Improving a nanobody against a bacterial toxin

The target is a bacterial toxin, or possibly one domain of it.

Target sequence: MKYEWDSEKNEWLKEERGISFEKILFHLARGDVWKLTDHPDQENYPGQRIYFVVVEDYIYLVPHVVEKDDIFLKTIIPSRKATQAYKKEQEG

Starting nanobody, numbered sequentially like the target: QVQLVESGGGLVQPGGSLRLSCAASGFTFSSDAMTWVRQAPGKGPEWIAVIFSNGRTYRTDSTKGRFTISRDNAKNTLYLQMTSLKPEDTALYYCAKVNILLARIEYRGPGTQVTVSS

Predicted starting complex, target first:
């Protein structure tokens, strides 16, 4: 399986958001996934799914496309809303 | 059919170096993400580093840059180069085949013991 992303986007993410696709993939490998959903707008983003990745108790949304055995990571979005929901679920 | 067999562990003095190897068979080694994980007695597993099929790597900050993951696809072998070893590095070290899409370990080896002691 090939893991691909836009290298300029990755540098922007490192600089502006302090996160990289490599760090996200490390947490994915560890199973630090709260959930995986289809993109809510399948009409405009058919086949796109979103990982909800846990990094240091914070949730990052990782939209991606899988084609055959290749995965293309689109971006990494920190989500305050998802983080709040995740933490509430952990409390029971 | 999938096999992962670690070697290269042993007893070493503080400050020493070891190179761990993981011989892989039964799958297309170059197409998979691979990781090294260690487990000390009474502690949970600690992920050390991962190498992806595109050759990129990520490693945990806890080893402070002393450990380097690499792979040789021609030999179907994963490596962990360990330097400046400390007593707290004492653990069972195992390699694992990771499915990134499913976010889980698919197979792991039995491990090789590393003991760092005077």
């Amino acid at each position: 399986m090939k893991y691909e992303w836009d290298s300029e986007k990755n540098e922007w993410l490192k600089e502006e958001r302090g996160i990289s696709f490599e760090k996200i993939l490390f947490h994915l490998a560890r199973g630090d996934v709260w959930k995986l959903t289809d993109h809510p707008d399948q009409e405009n983003y058919p086949g796109q799914r979103i990982y909800f990745v846990v990094v240091e108790d914070y949730i990052y949304l990782v939209p991606h496309v899988v084609e055959k055995d290749d995965i293309f990571l689109k971006t990494i979005i920190p989500s305050r809303k998802a983080t709040q929901a995740y933490k509430k679920e952990q409390e029971g | 059919q999938v096999q992962l067999v670690e070697s290269g562990g042993g007893l070493v003095q503080p400050g020493g170096s070891l190179r761990l190897s993981c011989a892989a068979s039964g799958f297309t080694f170059s197409s998979d993400a691979m990781t090294w994980v260690r487990q000390a007695p009474g502690k949970g597993p600690e992920w050390i580093a991962v190498i992806f099929s595109n050759g990129r790597t990520y490693r945990t900050d806890s080893t402070k840059g002393r450990f380097t993951i690499s792979r040789d696809n021609a030999k179907n072998t994963l490596y962990l180069q360990m330097t400046s070893l400390k007593p707290e590095d004492t653990a069972l070290y195992y390699c694992a085949k990771v499915n990134i899409l499913l976010a889980r370990i698919e197979y792991r080896g039995p491990g090789t013991q590393v003991t760092v002691s005077s």

Every structure and every rise or fall in binding described here is a computed prediction, unconfirmed by experiment.

Problem: The starting nanobody is the first template, the best design so far, on which replacements are made. What does I100V in its CDR3 loop do?

Solution: Computed binding goes down. The binder's Ile100 rests against target Tyr3, Leu28 and Ala29. Valine is one carbon smaller and probably fills this hydrophobic patch less well, although the new design cannot be placed reliably on the target. Ile100 stays.

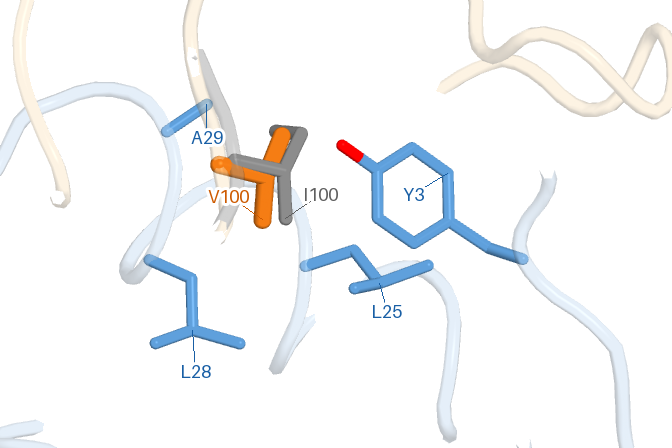
I100V is shown with the old side chain in gray, the new one in orange, and target Tyr3, Leu25, Leu28 and Ala29 in blue. Throughout, dashed lines are the polar contacts of just the one model drawn; the text follows the consensus of the predictions, so the two can differ.

Problem: How does Y58L, an aliphatic side chain for an aromatic one in CDR2, fare?

Solution: Predicted binding is weaker, so the template is unchanged. Tyr58 lies against target Glu22, Lys23 and Phe26. Leucine's contacts are uncertain, but it may cover that stretch of helix less well than a broad ring.

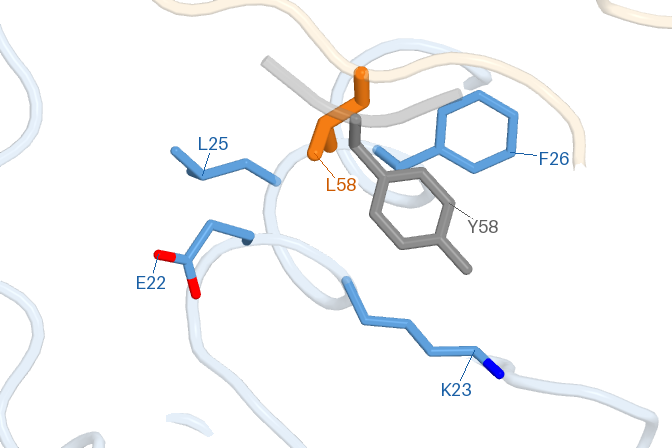
Y58L is shown beside target Glu22, Lys23, Leu25 and Phe26.

Problem: What follows from S53R, which puts a long, positive side chain into CDR2?

Solution: It is predicted to destabilize the complex greatly and is dropped. Ser53 hydrogen-bonds to the backbone of target Met1 and touches target Tyr3. The arginine design has no dependable structure; losing that bond while bringing charge near target Lys2 is one possible cause.

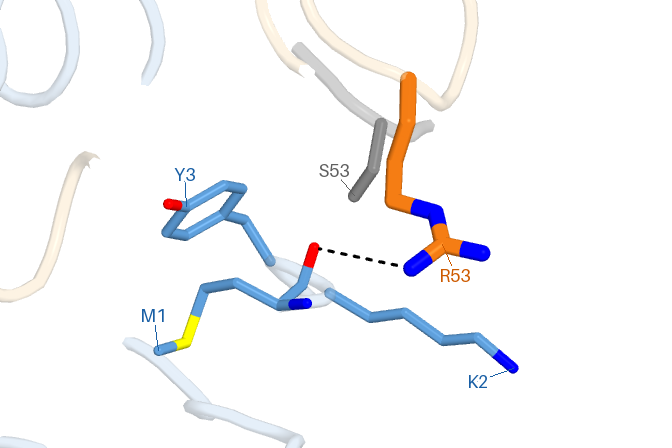
S53R is shown with target Met1, Lys2 and Tyr3.

Problem: What is the effect of L101T in CDR3?

Solution: Computed binding goes down, and Leu101 is kept. This leucine contacts target Met1 and Val66, while its backbone hydrogen-bonds to target Tyr51. Threonine's placement is unresolved, but a shorter, more polar residue plausibly suits those greasy neighbors less.

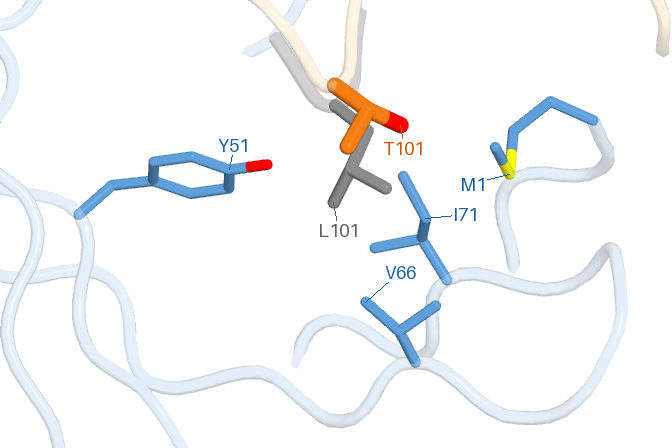
L101T is shown among target Met1, Tyr51, Val66 and Ile71.

Problem: What happens when D32Y in CDR1 is combined with V98F and N99S in CDR3?

Solution: The combination is predicted to be harmful and is set aside. Val98 touches target Ala29, whereas the binder's Asp32 and Asn99 have no lasting contact with the toxin. With simultaneous replacements and no trustworthy structure, this design alone cannot assign the blame.

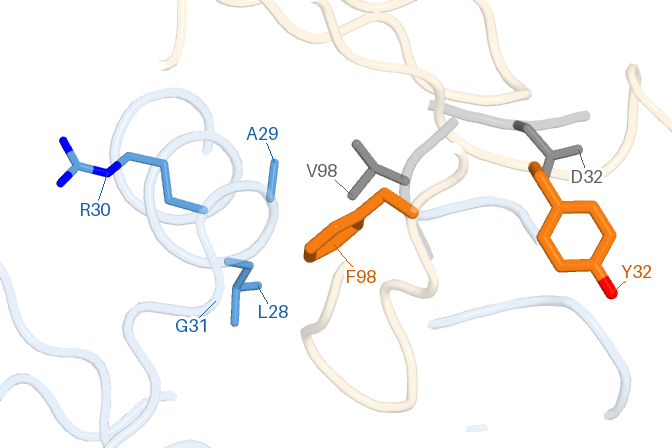
V98F and D32Y are shown with target Leu28, Ala29, Arg30 and Gly31.

Problem: How does a different ring in CDR2, Y58H, compare with the template?

Solution: Predicted binding is much weaker, and Tyr58 remains. What becomes of its contacts with target Glu22, Lys23 and Phe26 is unclear. Histidine is smaller and more polar, so this result and Y58L together suggest that the site prefers a large aromatic face.

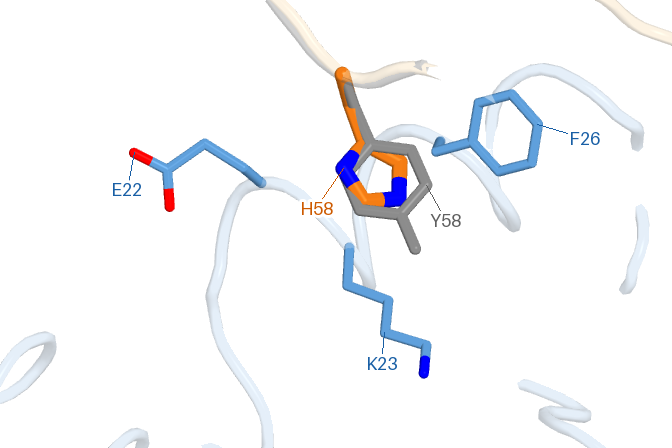
Y58H is laid onto the template's pose beside target Glu22, Lys23 and Phe26.

Problem: What does N54F, a hydrophobic ring for a polar amide in CDR2, do?

Solution: It is predicted to destabilize the complex, so Asn54 stays. Asparagine hydrogen-bonds to the backbone of target Tyr3. A phenylalanine side chain cannot, which may explain the loss, though its own position is uncertain.

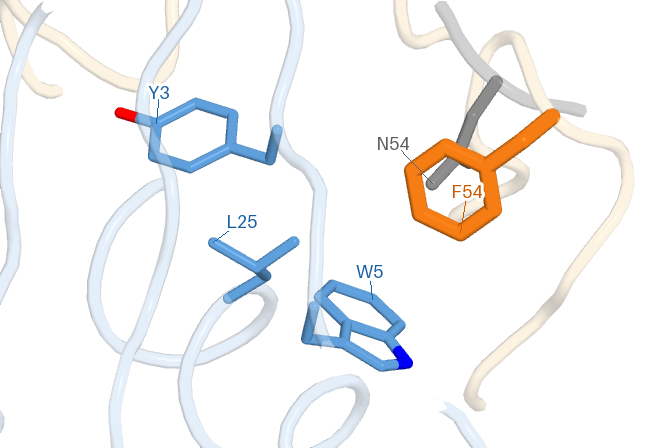
N54F is shown near target Tyr3, Trp5 and Leu25.

Problem: V98L adds one carbon to a CDR3 side chain. What is the result?

Solution: Computed binding goes down sharply, and the design is discarded. Val98 sits against Ala29 on the target's helix. No reliable arrangement emerges for leucine, whose different branching and longer reach may fit poorly in the loop as it stands.

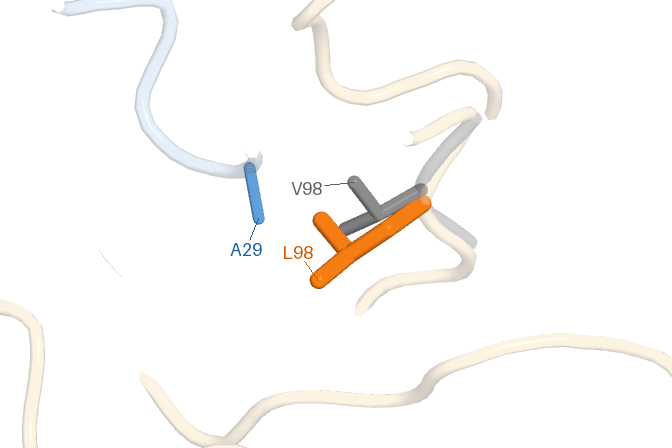
V98L is shown next to target Ala29.

Problem: How does R104V, which removes a positive charge from CDR3, turn out?

Solution: Predicted binding is weaker, so Arg104 is retained. It only grazes target Ala29, and valine's contacts cannot be established. The contacts do not explain this result.

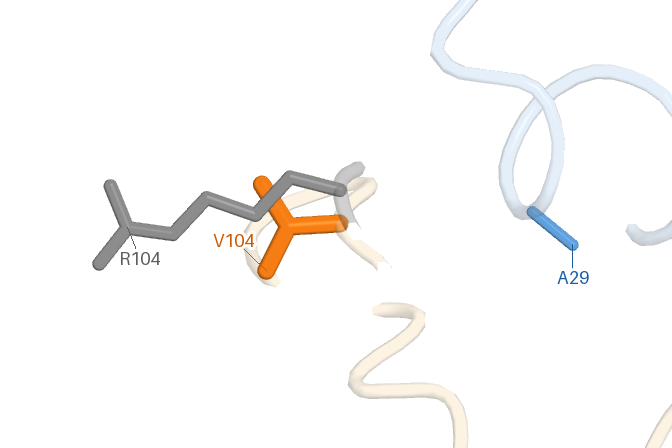
R104V is shown with target Ala29.

Problem: What does a bulky aromatic replacement in CDR2, S53W, do?

Solution: It is predicted to be harmless but no real gain, and the template keeps Ser53. Tryptophan gives up serine's hydrogen bond to target Met1 and leans on target Lys2 and Tyr3. The binder's Phe52 and Thr60 gain contact with target Glu22 and Phe26, respectively. Against that, binder Ser31 loses its backbone bond to target Met1, binder Phe52 and Asn54 lose their hold on target Tyr3, and binder Asp61 nears the similarly charged target Glu56. The gains and losses appear to cancel.

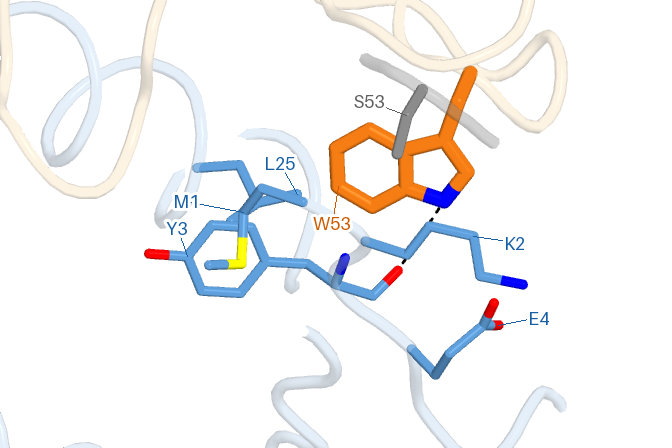
S53W is shown with target Met1, Lys2, Tyr3, Glu4 and Leu25.

Problem: How does N54L, a CDR2 replacement of similar size, fare?

Solution: It is predicted to be very harmful and is not kept. Leucine's side chain cannot reproduce the hydrogen bond from Asn54 to the backbone of target Tyr3. Its placement is uncertain, but together with N54F it suggests that polarity matters here.

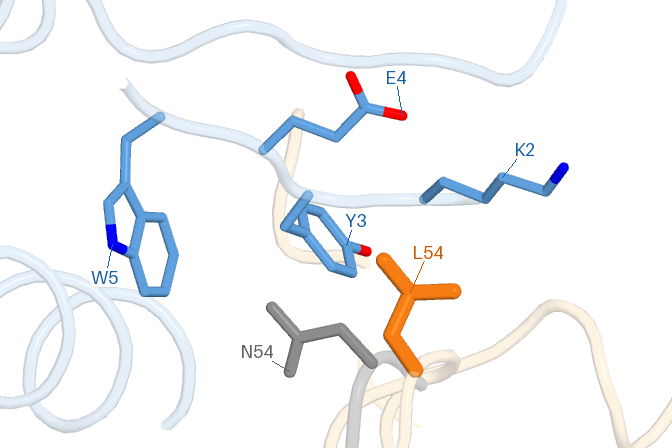
N54L is shown along target Lys2, Tyr3, Glu4 and Trp5.

Problem: What does V98F in CDR3 do on its own?

Solution: Computed binding goes down steeply, so Val98 stays. The ring may crowd the spot where valine meets target Ala29, though no dependable structure confirms this. The earlier design containing V98F loses less, which suggests that D32Y, N99S or both partly compensate.

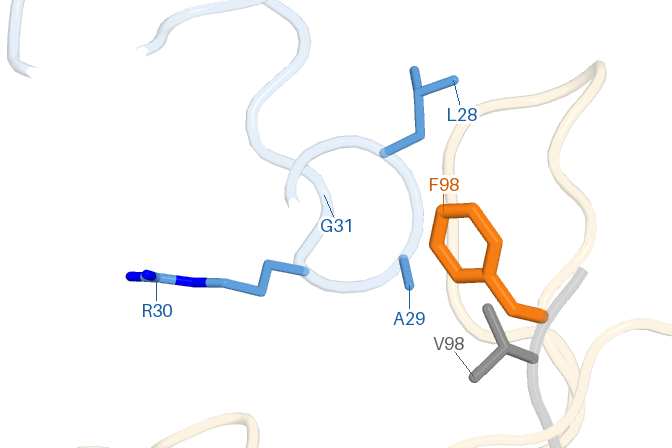
V98F is shown beside target Leu28, Ala29, Arg30 and Gly31.

Problem: What comes of enlarging a CDR2 ring with F52W?

Solution: Predicted binding is far weaker, leaving the template as it is. Phe52 nestles against target Tyr3 and Leu25, where a strand meets the helix. Tryptophan cannot be positioned with confidence and may be too large for that space.

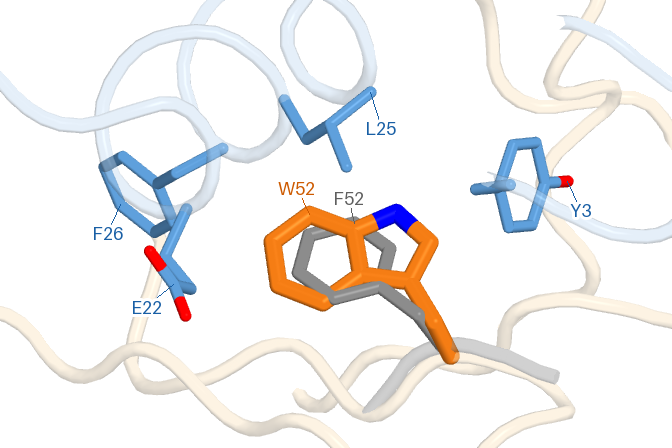
F52W is laid onto the template's pose with target Tyr3, Glu22, Leu25 and Phe26.

Problem: What comes of lengthening a CDR1 side chain with A33L?

Solution: Computed binding goes up, and this design becomes the template. Ala33 hardly reaches target Tyr3, whereas leucine settles against it. The binder's Phe52 gains contact with target Glu22, and its Ile100 with target Leu25. Hydrogen bonds shift too: binder Ser31 and Ser53 lose theirs to target Met1, and binder Asn54 loses its bond to target Tyr3, which now bonds with the Ser53 backbone. Better hydrophobic filling seems to outweigh those losses.

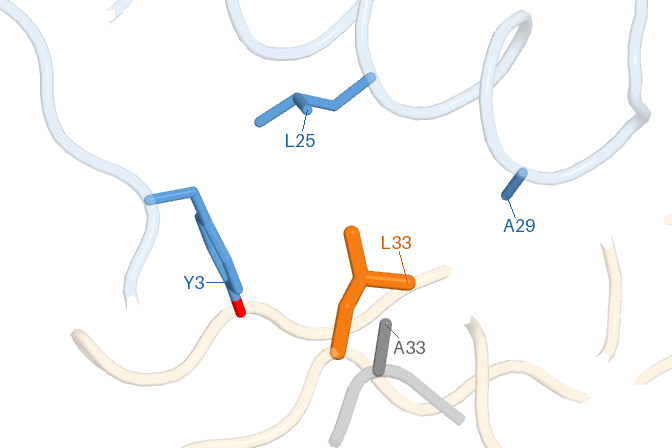
A33L is shown with target Tyr3, Leu25 and Ala29.

Problem: With Leu33 in place, what do T57I in CDR2 and V98Y and N99D in CDR3 do together?

Solution: They are predicted to destabilize the complex severely, and none is adopted. In the template, Thr57 only brushes target Glu22, Val98 touches target Ala29, and Asn99 has no consistent partner on the toxin. The new contacts are unresolved, and no single replacement can be blamed.

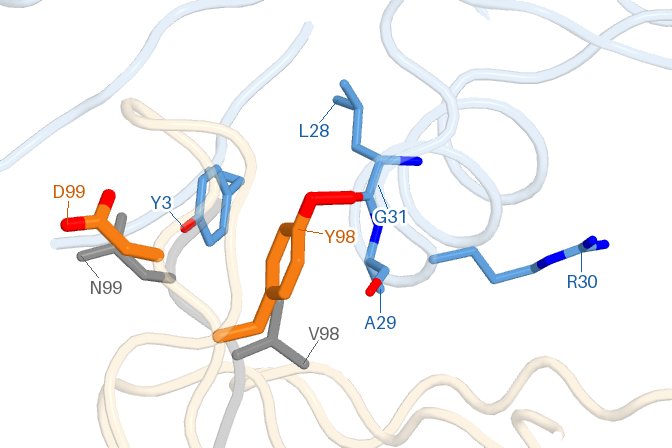
V98Y and N99D are shown with target Tyr3, Leu28, Ala29, Arg30 and Gly31.

Problem: How does F52I, a branched aliphatic side chain for a CDR2 ring, fare?

Solution: Predicted binding is stronger, so Ile52 joins Leu33 in the template. Isoleucine keeps phenylalanine's contacts with target Tyr3, Glu22 and Leu25 and adds target Trp5. Target Tyr3 also gains contact with binder Ile100 but loses its bond to the backbone of binder Ser53. Given the F52W result, a compact hydrophobic residue seems to fit this space best.

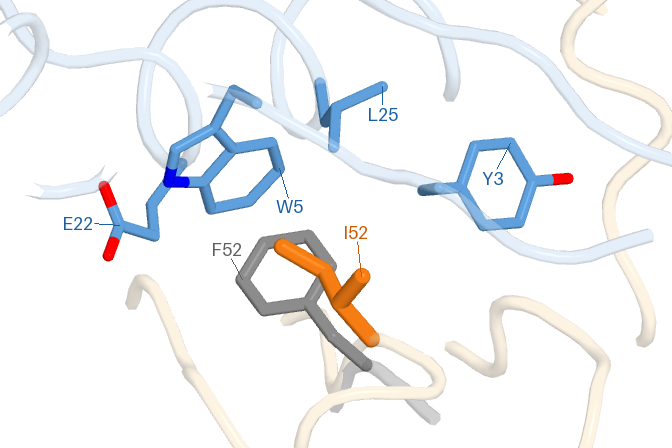
F52I is shown among target Tyr3, Trp5, Glu22 and Leu25.

Problem: What is the effect of S31Y in CDR1?

Solution: Computed binding is about the same, and the template does not change. In this template, Ser31 again shares a backbone-to-backbone hydrogen bond with target Met1. Tyrosine instead lies against target Lys2, apparently an even trade.

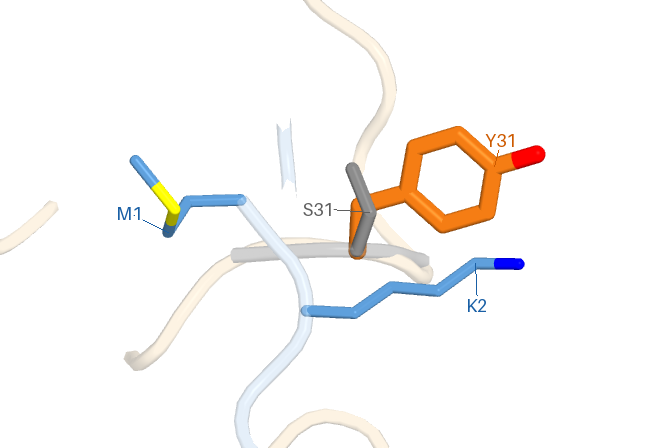
S31Y is shown beside target Met1 and Lys2.

Problem: What happens when S31Y in CDR1 is combined with V98Y and I100F in CDR3?

Solution: The combination is predicted to stabilize the complex and becomes the template. Tyr31 keeps the backbone bond to target Met1 while touching target Lys2. Tyr98 extends valine's contact with target Ala29 to Leu28, and binder Ala103 shifts from target Leu28 to Tyr51. Phe100 retains isoleucine's contacts with target Tyr3 and Leu25 and its backbone bond to target Tyr51. It leaves target Leu28, but its ring now meets target Tyr51, His64, Val66, Ile71 and Leu73. Filling this largely hydrophobic pocket is a plausible source of the gain, since S31Y alone is neutral. However, neither I100F nor V98Y is tested alone, so the credit belongs to the combination.

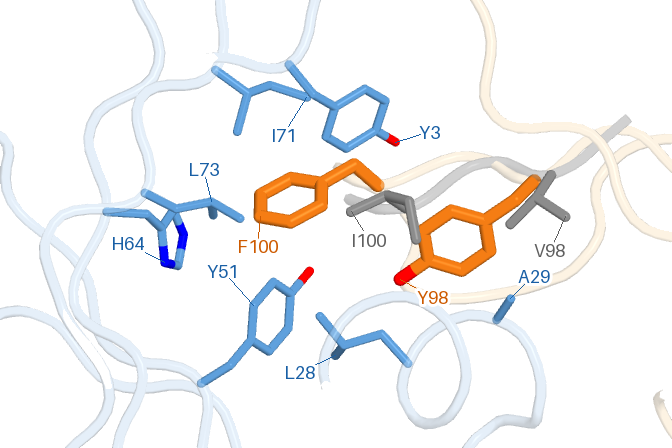
I100F and V98Y are shown with target Tyr3, Leu28, Ala29, Tyr51, His64, Ile71 and Leu73.

This design is the best overall. It carries S31Y, A33L, F52I, V98Y and I100F, its interface is modelled with confidence, and its predicted binding is far stronger than that of the starting nanobody.

Final sequence: QVQLVESGGGLVQPGGSLRLSCAASGFTFSYDLMTWVRQAPGKGPEWIAVIISNGRTYRTDSTKGRFTISRDNAKNTLYLQMTSLKPEDTALYYCAKYNFLLARIEYRGPGTQVTVSS

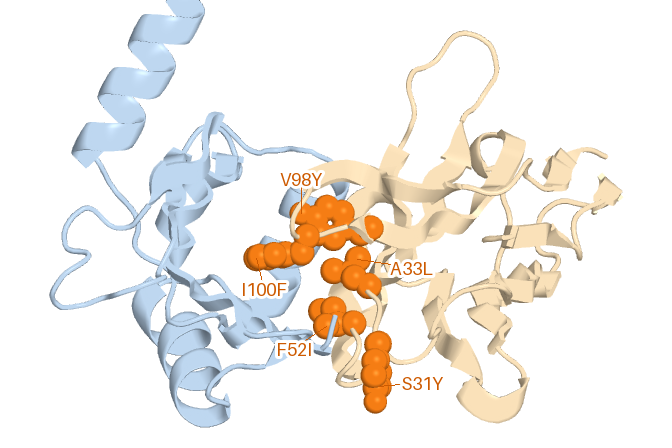
The whole final complex is shown with the target in pale blue, the binder in pale orange, and the side chains that differ from the start as orange spheres.

The predictions favor a binder that fills the hydrophobic surface around target Tyr3 and Leu25 with well-sized side chains: leucine at 33, compact isoleucine at 52, and phenylalanine at 100, the last in company with tyrosines at 31 and 98. They also favor Leu101 against target Met1 and Val66, and the broad ring of Tyr58 on the target's helix. Framework residues Trp47 and Val50 cover target Phe26, and binder Arg56 forms a salt bridge with target Glu22, although no replacement tests these three.

The predictions disfavor tryptophan at binder position 52, arginine at 53, hydrophobic substitutes for Asn54, smaller side chains at 58, 100 and 101, and valine at 104. Position 98 appears to depend on its neighbors: every design that enlarges it beside Ile100 has weaker predicted binding, and tyrosine there is favored only in the design that also has Phe100 and Tyr31.